# Nanobody edits against a MaoC-like domain-containing protein

Target, a MaoC-like domain-containing protein from Pseudonocardiaceae (possibly one domain of it): MTSAPRVGSTTSATRTISDDDIAACARLTGDFGAHHIAGMAGKKVAQGLLTLSGTPLLADDGVHVTGLDLRFLAPVFVGDEITTSVTVDAADGQDLAFTVVVTGATEVLRGTGTARLLDLG

Starting nanobody (VHH): DVQLVESGGGLVQPGGSLRLSCAASGFTFSSKSMGWFRQAPGKEREFIGAIDISGSILYYAVSEKGRFTISRDNSKNTLYLQMNSLRPEDTAVYYCAAARSPGWGGLDRSYLYWGQGTLVTVSS

Backbone model:
């Protein structure tokens, strides 16, 4: 059995953003902006960092993110389904470089980052 | 002793369906997030999806496009994978796994306990 990420591999996950997610994110981050909590025209907008939550690879045990460069391209509303994709661009020993893309109706977030695989013992 | 035992694999025609089961013992099943993986001949093992302890939070690999459904029955210590509209490229050994921590992940390193696998062959 092998668990090491392969350069060029892509892992993806799809989920729906809920009111509870937005509320939890607000309590955790302190971001209670009116557009998140009360909404715009009756629709709550997710916090930017909420759209990155639960990301494959980055949510795995011992994957320690060491850098991120992100662009937030479109809002995500409560009830939206988003797909998060992470592609491993490079690997050098325990260090990884990756691209993340979050897509809803359109591309909503894109970025690159680096991570280190920690020894879990 | 911890055990995860997959069953329900076999030969099926393209377009067919199979339901895989994973019977768990030797640990508190209801306290672990669970995942399904598969490994086709000559390929690396790939993540299919995961389900949290409550059964309410589900993640699936995008390539499945709703063909696969993960469920669990905590009263029976059993994890399920319903596979519909099977294709020859779904031919693989299918593994269930229990998470190392309360969270879930798509990498093998996030999983502590693994089953032995059950073979699914999709061929006409």
């Amino acid at each position: 059995m092998t668990s090491a990420p392969r350069v060029g591999s892509t892992t993806s996950a799809t989920r729906t953003i809920s009111d509870d997610d937005i509320a939890a994110c607000a309590r955790l981050t302190g971001d209670f902006g009116a557009h998140h909590i009360a909404g715009m025209a009756g629709k709550k907008v997710a916090q930017g960092l909420l759209t990155l939550s639960g990301t494959p690879l980055l949510a795995d045990d011992g994957v320690h993110v060491t850098g991120l460069d992100l662009r937030f391209l479109a809002p995500v509303f409560v009830g939206d389904e988003i797909t998060t994709s992470v592609t491993v661009d490079a690997a050098d020993g325990q260090d990884l470089a990756f691209t993340v893309v979050v897509t809803g109706a359109t591309e909503v977030l894109r970025g690159t980052g680096t991570a280190r695989l920690l020894d879990l013992g | 002793d911890v055990q995860l035992v997959e069953s329900g694999g076999g030969l099926v025609q393209p377009g067919g369906s199979l339901r895989l089961s994973c019977a768990a013992s030797g640990f508190t099943f209801s306290s672990k997030s669970m995942g399904w993986f598969r490994q086709a001949p000559g390929k690396e093992r790939e993540f299919i999806g995961a389900i949290d302890i409550s059964g309410s939070i589900l993640y699936y690999a995008v390539s499945e496009k709703g063909r696969f459904t993960i469920s669990r029955d905590n009263s029976k210590n059993t994890l399920y994978l319903q596979m519909n509209s099977l294709r020859p490229e779904d031919t693989a050994v299918y593994y269930c796994a229990a998470a190392r921590s309360p969270g879930w992940g798509g990498l093998d390193r996030s999983y502590l306990y693994w089953g032995q696998g059950t073979l699914v062959t999709v061929s006409s």

The site spans target strands around residues 10–14 and 117–119, the N-terminal segment, and a loop carrying Leu57, Asp60 and Asp61. In the starting design, the binder's CDR3 lies along this acidic loop, while CDR2 meets the target's Ala13 and Arg15. Numbering is sequential along each chain and follows no antibody scheme.

Every structure and outcome here is a model's prediction, not a laboratory measurement. Each design is made from, and compared with, the best one so far: the incumbent.

## 1. Positions 58, 106 and 109

Per the model, glutamine in place of Leu58, alanine in place of Gly106 and lysine in place of Arg109 together probably lower affinity.

In the incumbent, Arg109 hydrogen-bonds to the backbone of target Asp61 and Leu118 and rests against target Leu117 and Leu120. The binder's Gly106 backbone bonds to target Asp60, and its Leu58 only grazes target Thr14. Lysine may be unable to reproduce arginine's bridging bonds, but the variant has no reliable pose and no single edit can be blamed.

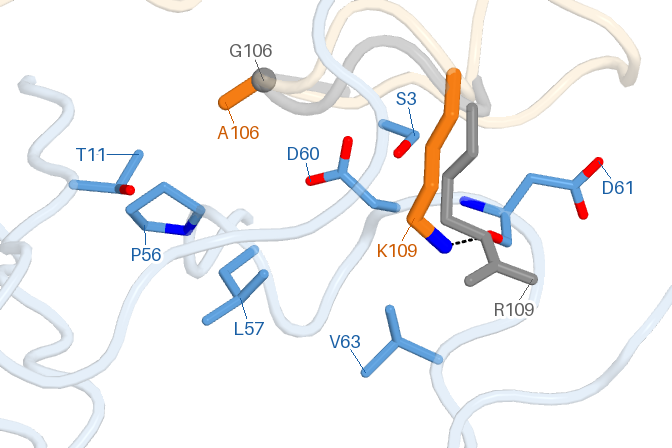
Lysine in place of Arg109 and alanine in place of Gly106, with old side chains gray, new ones orange and target residues, including Asp60 and Asp61, blue. Here and below, any dashes link polar atoms that lie close in one sampled model; the description keeps to bonds found in a majority of the models.

## 2. Positions 104, 108 and 110

One would expect the design with leucine in place of Trp104, glutamate in place of Asp108 and leucine in place of Ser110 to bind more weakly than the incumbent.

The binder's Trp104 lightly touches target Gly54 and Ala59, Asp108 meets target Thr2 and Ser3, and Ser110 hydrogen-bonds to target Asp60 and the Asp61 backbone. Trading serine's small hydroxyl for a bulky hydrocarbon could disrupt those bonds, though the model cannot place this variant with confidence.

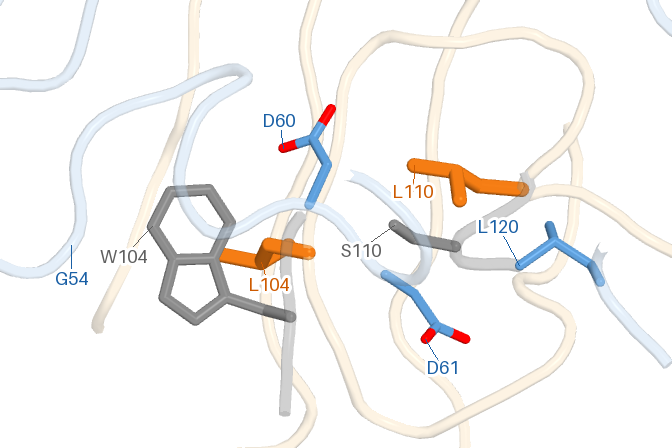
Leucine in place of both Ser110 and Trp104, near target Gly54, Asp60, Asp61 and Leu120.

## 3. Position 109

Let's talk about leucine in place of Arg109. It is predicted to hurt binding.

No dependable pose emerges. Leucine might suit the target's Leu117 and Leu120, but its side chain cannot donate hydrogen bonds, which suggests that nonpolar contact alone is insufficient here.

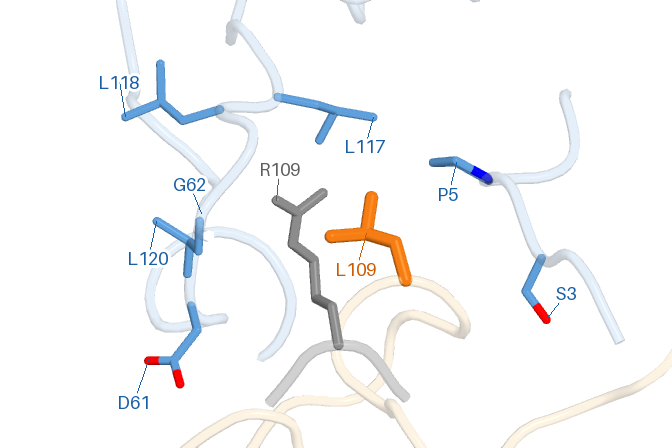
Leucine in place of Arg109, among target Asp61, Leu117, Leu118 and Leu120.

## 4. Position 108

Per the model, glutamate in place of Asp108 probably leaves affinity about the same, so the incumbent stays.

Aspartate sits against target Thr2 and Ser3 and bonds to the latter's backbone. The longer glutamate merely brushes target Thr2, so those contacts appear to contribute little.

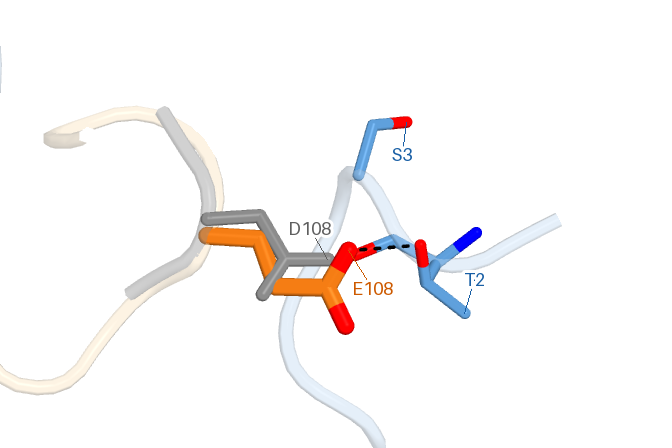
Glutamate in place of Asp108, beside target Thr2 and Ser3.

## 5. Positions 100, 106 and 107

With leucine in place of Arg100, arginine in place of Gly106 and lysine in place of Leu107, one would expect weaker binding than the incumbent's.

The binder's Arg100 makes only marginal contact. Its Leu107 lies against target Leu57 and Asp60, and the backbones of binder residues 106 and 107 both bond to that aspartate. Long, charged side chains may fit poorly beside the target's leucine, but the variant's pose is too uncertain to tell.

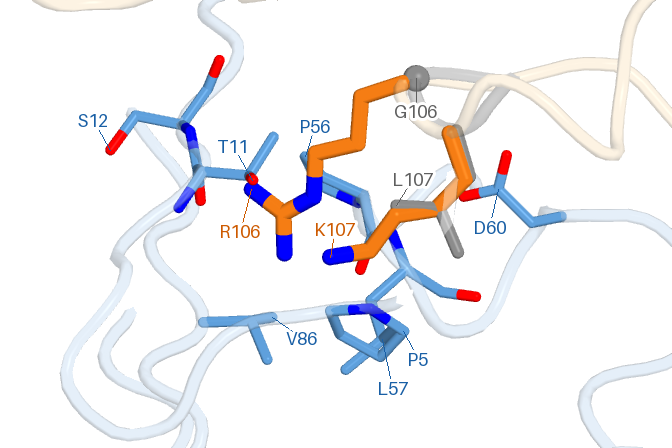
Lysine in place of Leu107 and arginine in place of Gly106, overlaid on the earlier pose near target Pro5, Thr11, Leu57 and Asp60.

## 6. Positions 59, 100 and 104

Consider arginine in place of Tyr59, leucine in place of Arg100 and phenylalanine in place of Trp104. Together they hurt predicted binding.

Of these binder residues, only Tyr59 is well engaged, lying against target Ala13 and Arg15 and hydrogen-bonding to the latter. An arginine here might repel the target's arginine, although no trustworthy pose is available to check this.

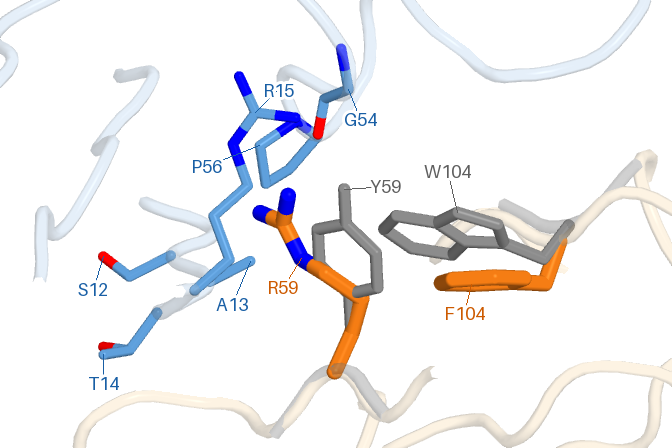
Arginine in place of Tyr59 and phenylalanine in place of Trp104, overlaid on the earlier pose near target Ala13, Arg15 and Gly54.

## 7. Position 101

Per the model, threonine in place of Ser101 probably makes little difference to affinity.

Either small hydroxyl residue just skims target Asp61. The binder's Arg100 gains a salt bridge to that aspartate without evident benefit, and the edit is not kept.

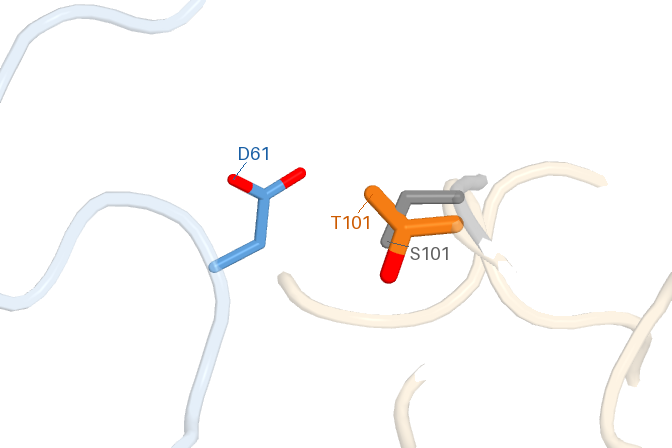
Threonine in place of Ser101, next to target Asp61.

## 8. Position 108

One would expect the design with glycine in place of Asp108 to bind about as tightly as the incumbent, which is retained.

Glycine gives up the contacts with target Ser3 and scarcely reaches target Thr2. Elsewhere, binder Trp104 gains a backbone-to-backbone bond with target Ala59, while binder Glu44 loses its salt bridge to target Arg6. As in design 4, the aspartate seems dispensable.

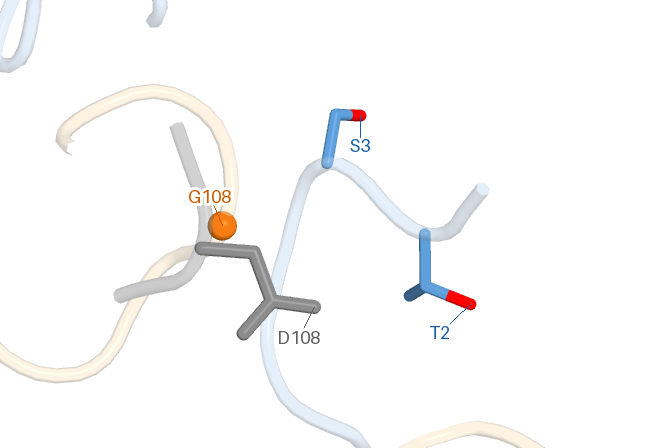
Glycine in place of Asp108, beside target Thr2 and Ser3.

## 9. Position 104

Let's talk about leucine in place of Trp104. It helps predicted binding, and this design becomes the incumbent.

Tryptophan grazes target Gly54 and Ala59, and leucine touches target Ala59 and Asp60 just as lightly. The salt bridge to target Arg6 passes from binder Glu44 to Glu46. A smaller side chain may let CDR3 settle better, but the contacts do not clearly explain the gain.

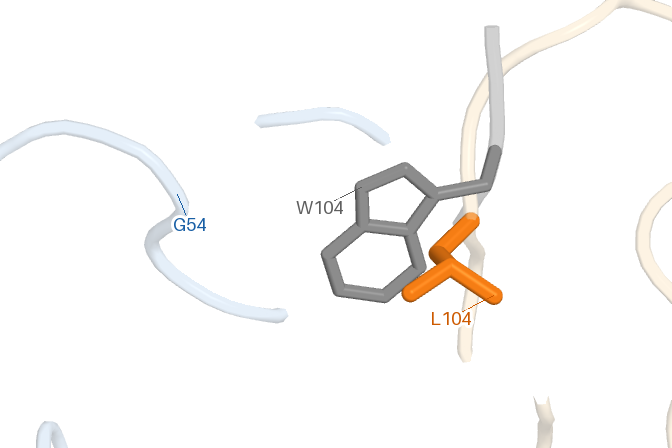
Leucine in place of Trp104, near target Gly54.

## 10. Position 109

Per the model, leucine in place of Arg109, now alongside Leu104, probably lowers affinity sharply.

As in design 3, the binder has no convincing placement. The likely cause is again the loss of arginine's bonds to the backbone of target Asp61 and Leu118.

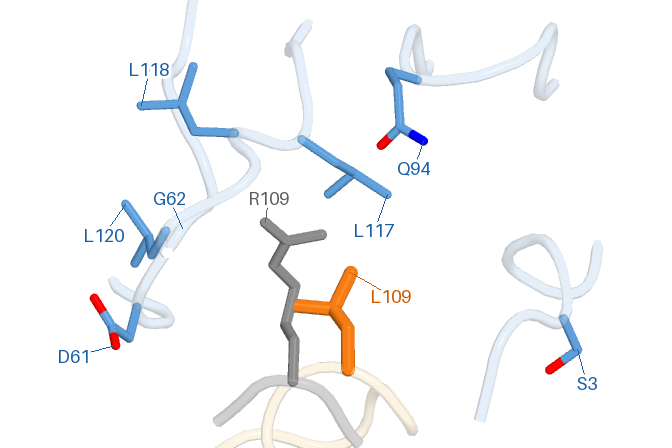
Leucine in place of Arg109, with target Asp61, Gly62, Leu117, Leu118 and Leu120.

## 11. Positions 56, 106 and 109

One would expect the design with glycine in place of Ser56, isoleucine in place of Gly106 and glutamine in place of Arg109 to bind more tightly than the incumbent. All three edits carry forward.

Isoleucine keeps the backbone bond to target Asp60 and adds packing against target Thr11 and Leu57, which glycine has no side chain to supply. Glutamine retains the bond to the target's Asp61 backbone and the contact with its Leu120, but loses those with its Leu117 and Leu118. Binder position 56 has no lasting contact before or after. The added packing is a plausible source of the gain, though it is not tested alone.

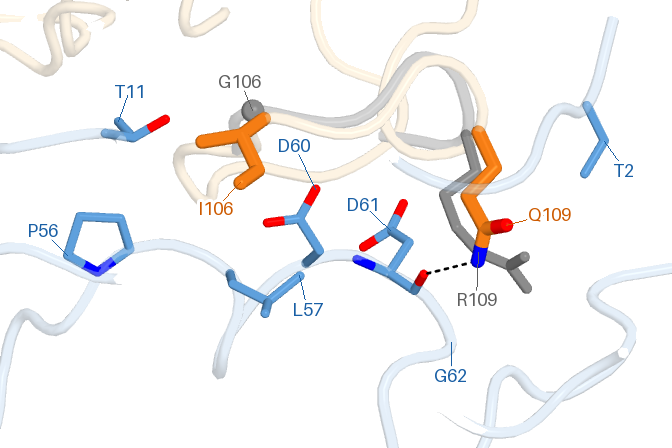
Glutamine in place of Arg109 and isoleucine in place of Gly106, near target Thr11, Leu57, Asp60 and Asp61.

## 12. Position 58

Consider isoleucine in place of Leu58. It leaves predicted binding essentially unchanged and is not kept.

Both isomers only brush the target strand around Ser12 and Ala13, so their branching probably matters little. Binder Glu46 gains packing against target Arg6, while binder Gln109 loses it against target Leu120.

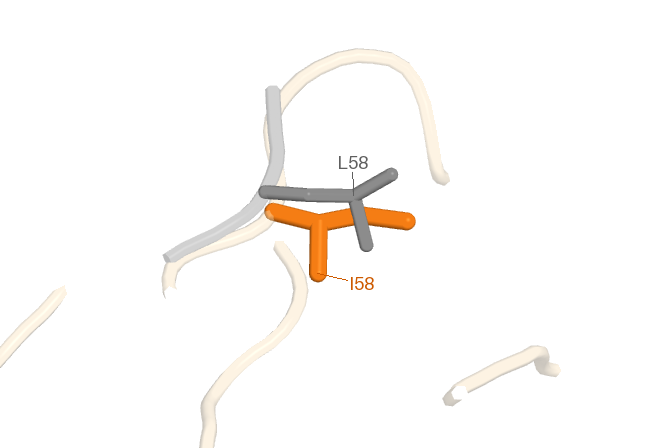
Isoleucine in place of Leu58, with no target residue close enough to draw.

## 13. Positions 59, 100 and 105

Per the model, aspartate in place of Tyr59, serine in place of Arg100 and arginine in place of Gly105 probably lower affinity greatly.

In this incumbent, Tyr59 lies against target Thr11, Ala13 and Pro56. Aspartate instead makes only a backbone-to-backbone bond with target Ser12. Serine hardly reaches target Asp61, where arginine had packed.

The pose shifts, and binder Tyr60 and Val62 lose their backbone pairing with target Ser12 and Thr10. New contacts, from binder Arg105 to target Ala59 and Asp60 and from binder Leu58 to the strand, evidently do not compensate. Losing the ring and the pairing may be the main cost, but the edits cannot be separated.

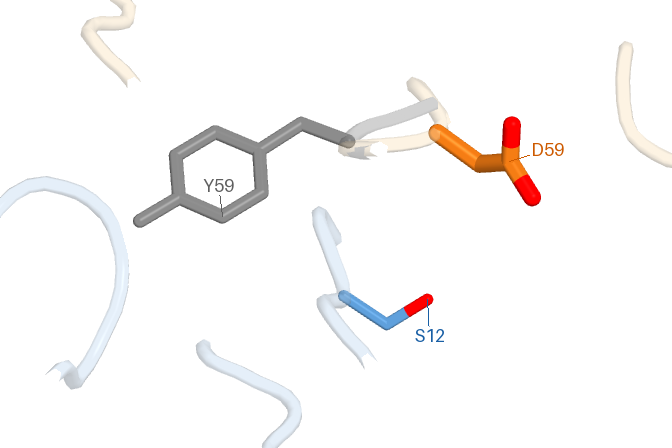
Aspartate in place of Tyr59 beside target Ser12, with the old binder overlaid on the new pose.

## 14. Position 109

With arginine in place of Gln109, one would expect tighter binding than the incumbent's. The edit carries forward.

Arginine keeps glutamine's contacts and restores both the bond to the target's Leu118 backbone and the packing against its Leu117. Its length and branched, hydrogen-donating tip seem suited to spanning loop and strand. This implies that design 11 improves despite its glutamine.

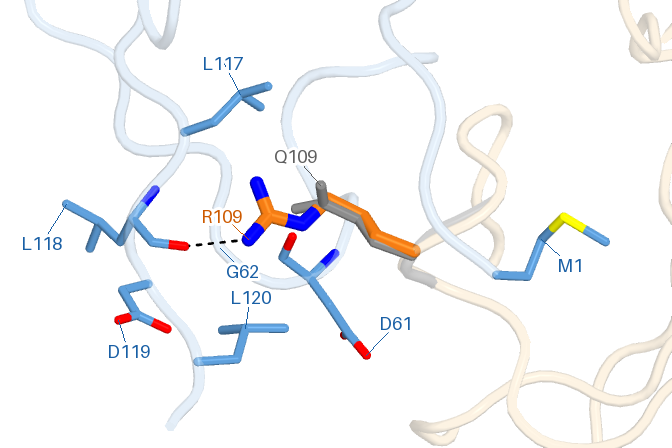
Arginine in place of Gln109, among target Asp61, Leu117, Leu118 and Leu120.

## 15. Position 109

Let's talk about leucine in place of Arg109 in this incumbent. It is predicted to hurt binding severely and is not kept.

Leucine makes only glancing contact with target Thr2, Asp61, Leu117 and Leu120, and the hydrogen bonds disappear. The pose shifts, and binder Arg100 loses its salt bridge to target Asp61, suggesting that binder Arg109 also steadies the surrounding interface.

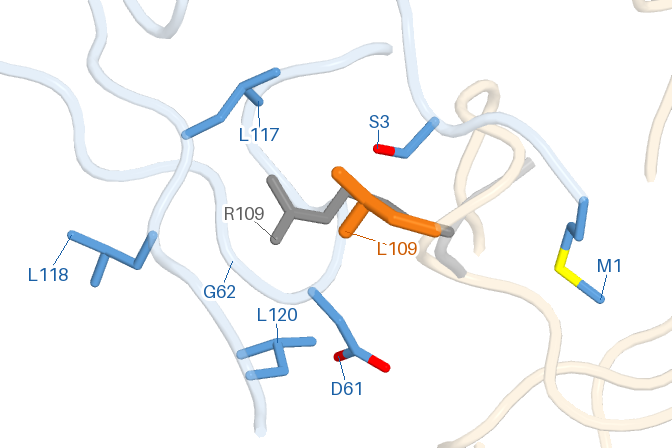
Leucine in place of Arg109, near target Ser3, Asp61, Leu117, Leu118 and Leu120.

## The best design

Design 14 ranks highest: DVQLVESGGGLVQPGGSLRLSCAASGFTFSSKSMGWFRQAPGKEREFIGAIDISGGILYYAVSEKGRFTISRDNSKNTLYLQMNSLRPEDTAVYYCAAARSPGLGILDRSYLYWGQGTLVTVSS

It carries glycine in place of Ser56, leucine in place of Trp104 and isoleucine in place of Gly106. The model ranks it far above the start and is confident of its interface.

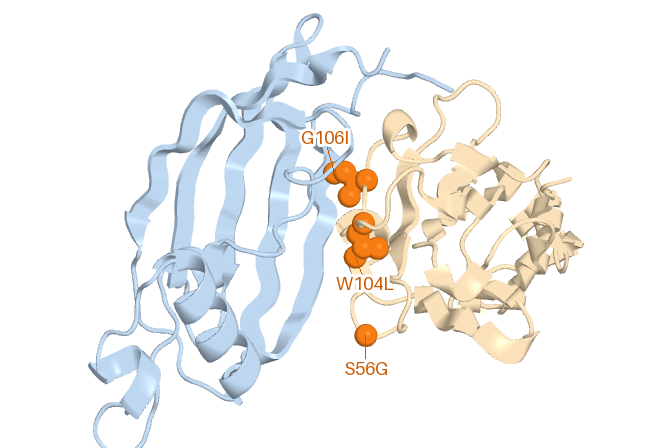
The final complex, with the target pale blue, the binder pale orange and side chains that differ from the start as orange spheres.

## What this target wants

The predictions favor a CDR3 that hydrogen-bonds to the target's Asp60–Asp61 loop and covers the nonpolar surface beside it. At binder position 109, arginine does best of the residues tried, linking the backbone of target Asp61 and Leu118. Aliphatic side chains at binder positions 106 and 107 cover target Leu57 while their backbones bond to target Asp60. The binder's small, polar Ser110 and positively charged Arg100 also engage the loop, and leucine is favored over tryptophan at 104.

Outside CDR3, the favored design sets aromatic Tyr59 against target Thr11, Ala13 and Pro56. Its Tyr60 and Val62 backbones pair with the target strand, and its Glu46 forms a salt bridge to target Arg6. Binder positions 58, 101 and 108 tolerate the single edits tried.

The predictions most clearly disfavor leucine at 109. Charged residues at 59, 106 or 107 and leucine at 110 also look best avoided, though that evidence comes only from combined edits.